# Nanobody design against a Curtobacterium septum formation family protein

The site on this Curtobacterium septum formation family protein mixes glutamines, serines and threonines with small aliphatic side chains, spread over helices, strands and loops. A binder has to cover the nonpolar surface while compensating the polar groups for the water they lose.

Target sequence: MGYNIQAPAQPLQFATTQAAPGEHAWNELAGGECLSPYTDAWAQTYTVVACSTAHAAQLTARIQVEAGAWPGPEDLAAQASQVCQTSQAIDTSAAASYGDVQVQGSYAPDQETWDRGNTFISCFATRSSGQPLTGSLAPDGD

Starting nanobody: EVQLVESGGGLVQAGGSLRLSCVASGIDISIHWLAWYRQPPGNERDWVATINVGKTNYADSVKGRFTVSRDNAKNTLYLQMNSLEPEDTATYYCWDFFYRIWGQGTLVTVSS

In silico complex, binder last:
Amino acid sequence: MGYNIQAPAQPLQFATTQAAPGEHAWNELAGGECLSPYTDAWAQTYTVVACSTAHAAQLTARIQVEAGAWPGPEDLAAQASQVCQTSQAIDTSAAASYGDVQVQGSYAPDQETWDRGNTFISCFATRSSGQPLTGSLAPDGD
Amino acid sequence: EVQLVESGGGLVQAGGSLRLSCVASGIDISIHWLAWYRQPPGNERDWVATINVGKTNYADSVKGRFTVSRDNAKNTLYLQMNSLEPEDTATYYCWDFFYRIWGQGTLVTVSS
């Protein structure tokens, strides 16, 4: 359906299920999507591909931040560093097997984005070598 | 400010040992994924070893000779290097995968 065209700061709709392969806006990714190509954790759009194929990156998890006032970018960066490198956000054993997997977190950079509903930390995994990933690094523990 | 500071490099004879240190500030080393890299003279940086919460991994050229460990109380990452060979001569760097930062490096020279 179309967007609700009311107040200037309309709430964003955040996906609850993984996006199908294809191009998507950042808020349409629920966690688990494999991405290729990939630029960074702050892109406006991403190209989703099947995790069974070689891919540049994965949104391994989208983690809900504690409810309340916008914590600010410094606090959110610290929270991202605390969560995106743990088993809450990534299969750490699978990631370790590559030797060069790295993670990056993105979050609401300002009050407006927070107020529109981006109360998440989005954790992305890539390889520092630029080599591809295969399979999933999502935190499914199984 | 996030910082990584390497130390412990020096001149050592082949067959000898050294332990390198990487002192971190502004990060919790018990959580962060970290690596050692090295840059031989005139060459590109090569991966040596990675440690994360679940596992350590080593380049084939150093397996069995090098060991990565950390001391959470001192917020320090170590690289214990045994059975050193002249080909291990390099500047050794500590790397944080999250902030994507390097230390300044520490030079290891292995003489034959």

Nothing here is measured in the lab: the structures and the effect of each swap are computed predictions. Residues are numbered sequentially along each chain, not by an antibody scheme.

Trial 1. The H32N variant is built from the starting design and is predicted to be the weaker binder. In CDR1, H32 rests against target Q85, whereas the variant cannot be placed reliably on the target. The smaller amide may be a poor substitute for the ring's flat surface.

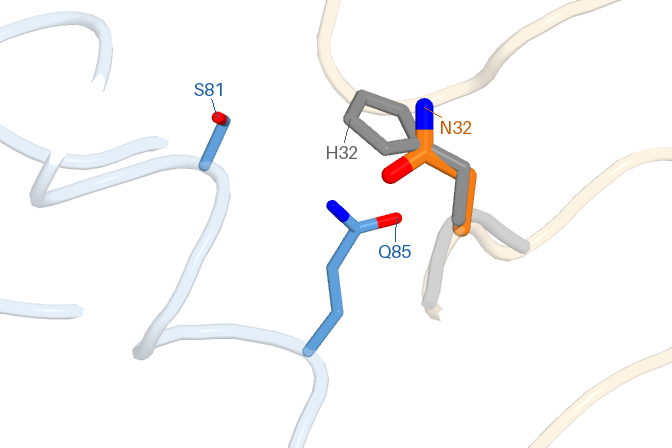
H32N overlaid on the earlier pose near target S81 and Q85, with the old side chain gray, the new one orange and target residues blue. These views use one predicted model apiece and draw its polar contacts as dashes; the text goes by what most predictions agree on, which may be fewer bonds.

Trial 2. When F97H/Y99F is applied, predicted binding weakens. In CDR3, F97 lies against target D100 and Q102, and binder Y99 against target S81. The variant has no dependable pose. One ring becomes more polar and the other loses its hydroxyl, and this trial cannot separate the two effects.

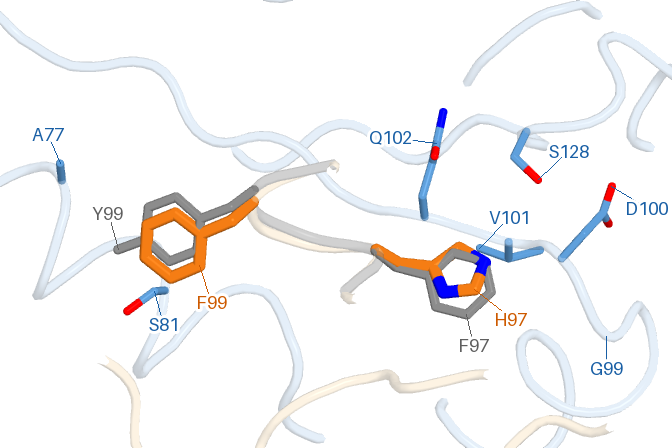
F97H/Y99F overlaid on the earlier pose near target S81, D100 and Q102.

Trial 3. Swap in D28E/Y99F and the design is expected to bind much like the running best, so neither swap is kept. Binder D28 only grazes target Q82, and E28 finds no lasting partner. Binder F99 still meets target S81, while binder R100 adds contact with target Q104. The tyrosine hydroxyl seems dispensable, which makes F97H the likelier culprit in trial 2.

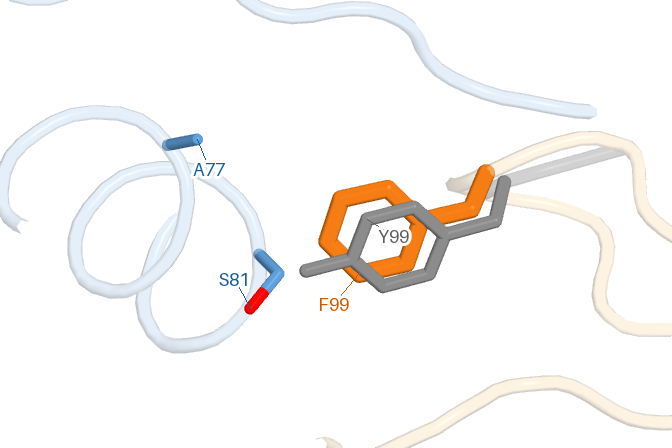
Y99F beside target A77 and S81.

Trial 4. Consider R100N, which is predicted to worsen binding. R100 in CDR3 lies along target Q102, and with asparagine the binder's placement becomes uncertain. The shorter side chain plausibly lacks the reach to cover that glutamine.

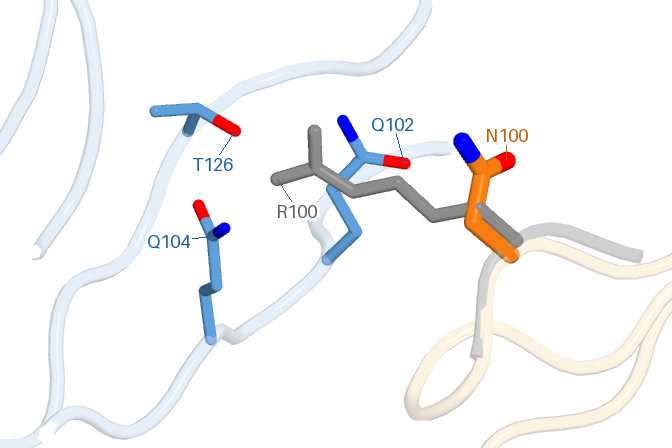
R100N overlaid on the earlier pose near target Q102, Q104 and T126.

Trial 5. The T50H variant is modelled as a weaker binder than the running best. T50 in CDR2 hydrogen-bonds to the backbone of target G99, while the variant yields no trustworthy contacts. An imidazole may be too bulky where a small hydroxyl approaches the main chain.

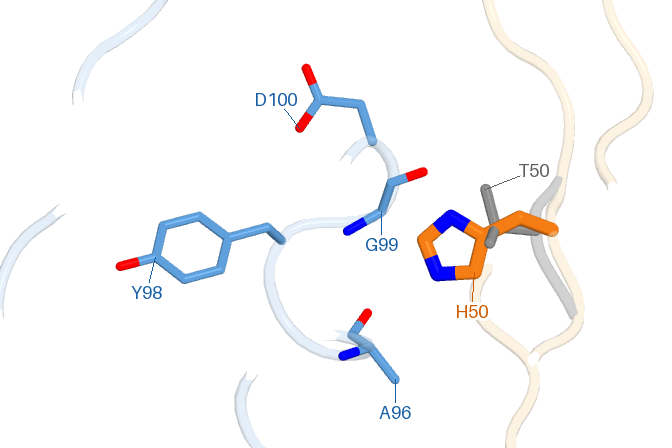
T50H overlaid on the earlier pose near target A96, Y98 and G99.

Trial 6. When W33F/G54Y is applied, the hold on the target is expected to weaken. Binder W33 covers target I90, A95, V101 and V103, and both touches and hydrogen-bonds to target Q85. Binder G54 has no stable contact. No reliable complex emerges for the variant. Phenylalanine lacks the indole's breadth and NH donor, but the added bulk at binder position 54 could also be responsible.

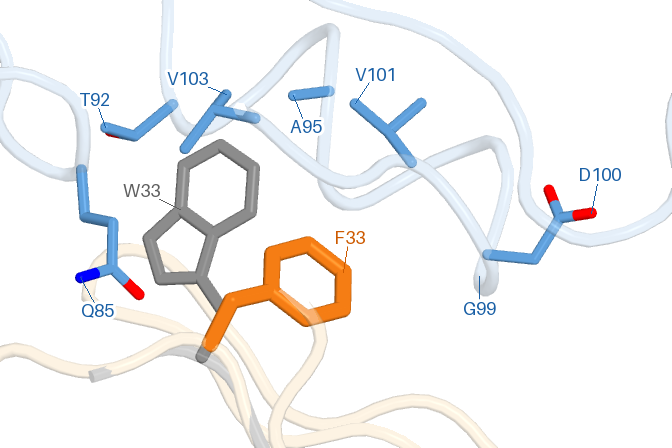
W33F overlaid on the earlier pose near target Q85, A95, V101 and V103.

Trial 7. Swap in N57Y/F97L and the binder ends up weaker in prediction. The pair removes the CDR2 amide that bonds to the backbone of target A96 and the CDR3 ring that meets target D100 and Q102. Either loss could matter, and the new pose is too doubtful to decide between them.

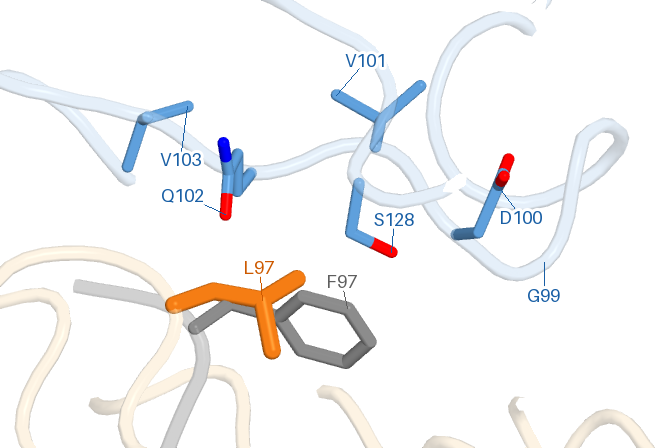
F97L beside target D100, Q102 and S128.

Trial 8. Consider T50I/Y99W, which lowers predicted affinity. Isoleucine has no hydroxyl to offer the backbone of target G99, and tryptophan enlarges the ring beside target S81. The new contacts are unresolved. A need for threonine's small polar side chain would fit trial 5, though Y99W may contribute.

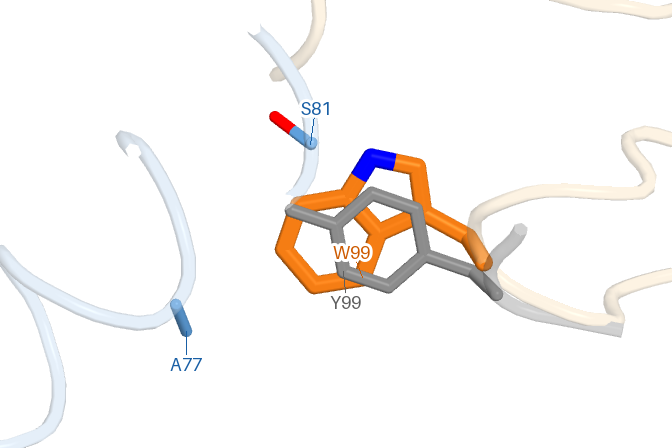
Y99W overlaid on the earlier pose near target A77 and S81.

Trial 9. The H32N/W33Y variant is computed to be the weaker binder, leaving the starting design as the running best. Both original rings touch target Q85, and the variant settles into no convincing pose. Since H32N is unfavorable alone, the cost of W33Y remains unknown.

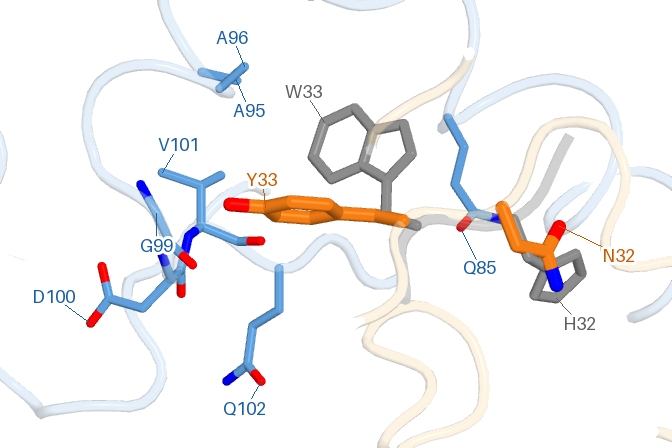
H32N/W33Y overlaid on the earlier pose near target Q85, A95 and V101.

Trial 10. When V53P/G54D is applied, predicted binding strengthens, and both swaps carry forward. Binder P53 brushes target Q85, as valine does. Unlike glycine, binder D54 sits against target T92 and S93, hydrogen-bonding to the former and to the backbone of the latter. Binder N52 loses contact with target A96. A carboxylate suits the donors at the start of a helix, and proline may stiffen CDR2, so neither swap takes sole credit.

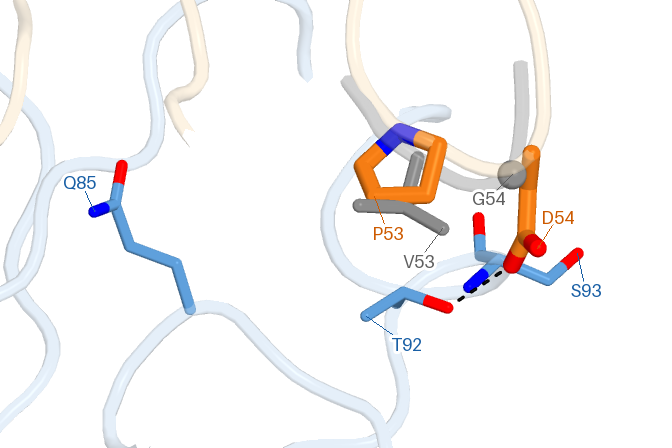
V53P/G54D beside target Q85, T92 and S93.

Trial 11. Swap in F98W and the binder is predicted to end up stronger, becoming the running best. This CDR3 residue retains target A80, S81, Q85, V103 and Q104 and now reaches C84, suggesting that indole better fills the space between helix and strand. Binder N52 gains contact with target T92, and binder N57 bonds to the backbone of target S97. Binder D54 loses its bond to target T92, and binder Y99 leaves target S81.

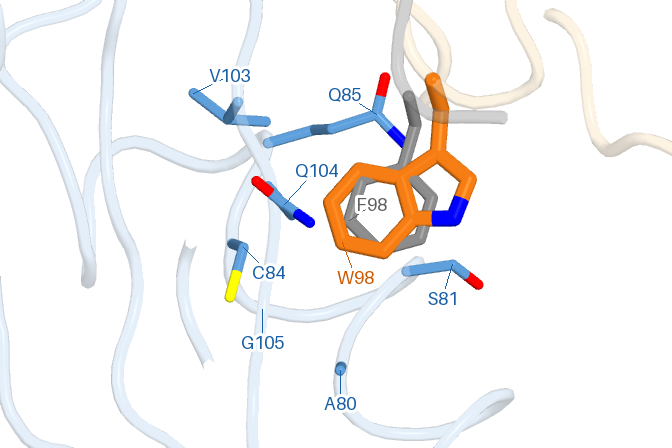
F98W among target A80, S81, C84, Q85 and V103.

Trial 12. Consider I31N, which sharply worsens predicted binding. Binder I31 leans on target Q82. Asparagine keeps that contact, adds a hydrogen bond to it and reaches target T86. Despite further gains elsewhere, binder W47 and T50 lose their packing against target G99, and T50 loses its backbone bond there. The new polar contacts may not repay those losses and the cost of shedding water.

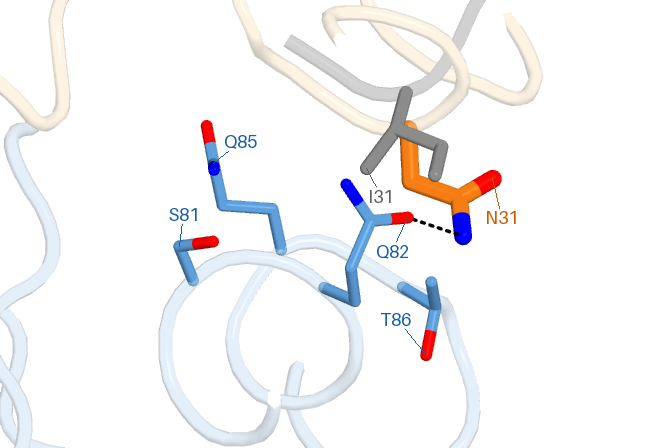
I31N beside target Q82 and T86.

Trial 13. The I31Y variant is predicted to be the stronger binder and becomes the running best. Binder Y31 spans target S81 as well as Q82, and binder H32 gains a hydrogen bond to that serine. Binder D54 recovers its bond to target T92 but lets go of target S93. Taken with trial 12, this suggests that the helix favors a broad packing surface over a small amide.

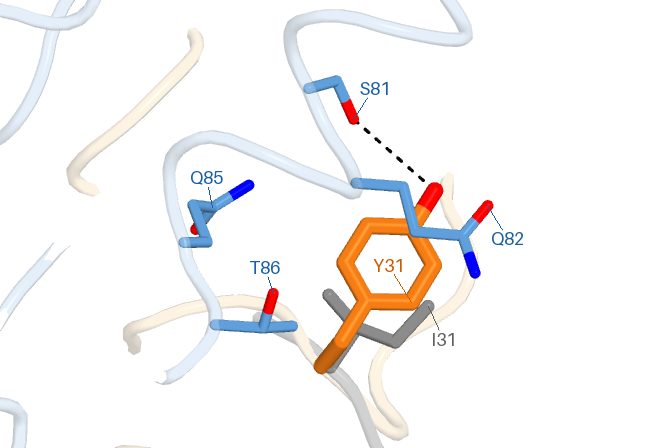
I31Y beside target S81 and Q82.

Trial 14. When W98H is applied, binding is expected to weaken greatly. Binder W98 bridges target A80, S81, C84 and Q85 on the helix and V103, Q104 and G105 on the strand. With histidine, no clear binding arrangement remains. Its ring is smaller and more polar than either tryptophan's or phenylalanine's, and probably underfills the space.

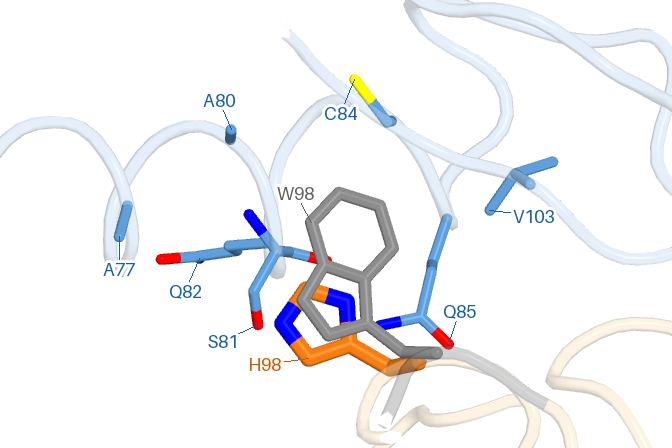
W98H overlaid on the earlier pose near target A80, C84, Q85 and V103.

Trial 15. Swap in W95H/R100I and the modelled binder ends up far weaker. Binder position 95 trades a glancing contact with target Q102 for one with G99. Binder I100 keeps target Q102 but exchanges Q104 for S128. Contacts appear elsewhere, yet binder H32, W33 and W47 lose hydrogen bonds to target S81, the Q85 backbone and the G99 backbone, respectively. The whole binder seems to shift, and either swap could be the cause.

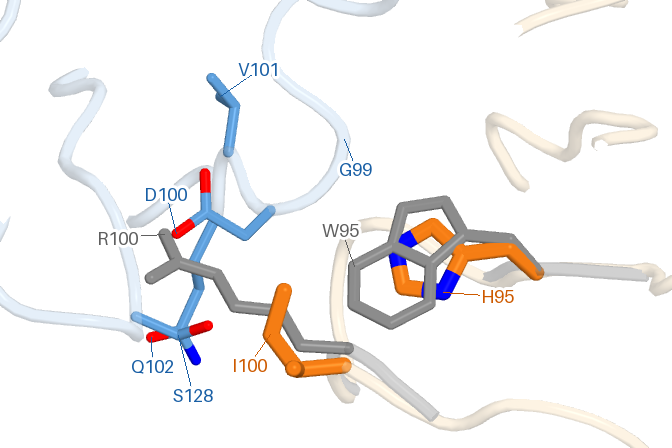
W95H/R100I near target G99, Q102 and S128, with the old binder overlaid on the new pose.

Trial 16. Consider Y99N, which improves predicted binding and is kept. In the running best, binder Y99 has no persistent contact with the target, and asparagine makes none either. The contacts do not explain this gain.

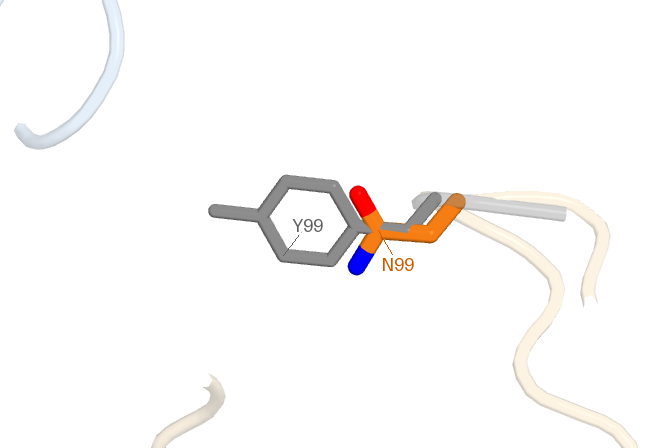
Y99N, with no target residue close enough to be drawn.

The best design overall carries I31Y/V53P/G54D/F98W/Y99N. It is predicted to bind far better than the start, with a confidently modelled interface.

Final sequence: EVQLVESGGGLVQAGGSLRLSCVASGIDISYHWLAWYRQPPGNERDWVATINPDKTNYADSVKGRFTVSRDNAKNTLYLQMNSLEPEDTATYYCWDFWNRIWGQGTLVTVSS

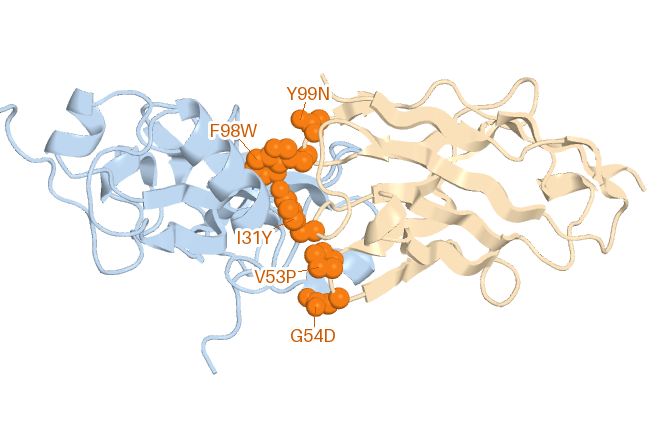
The final complex, with the target pale blue, the binder pale orange and side chains that differ from the start as orange spheres.

The predictions favor large aromatics surrounded by short hydrogen-bonding side chains. Binder W33 covers the aliphatic patch of target I90, A95, V101 and V103, binder W98 bridges helix and strand, and binder Y31 and H32 engage the helix around target S81. Single swaps support tyrosine at 31, histidine at 32 and tryptophan at 98, while the case for W33 and F97 rests on contacts and paired swaps.

In CDR2, binder T50, N52 and N57 bond to the target backbone at G99, T92 and A96–S97, respectively. Binder D54, tested only alongside P53, bonds to target T92. In CDR3, arginine is preferred at 100, and asparagine is preferred to tyrosine at 99 once W98 is present.

The predictions argue against shrinking the interface rings, putting bulk at binder position 50, or placing asparagine at 31, 32 or 100. Be wary of any new hydrogen bond that comes at the expense of the hold on target G99.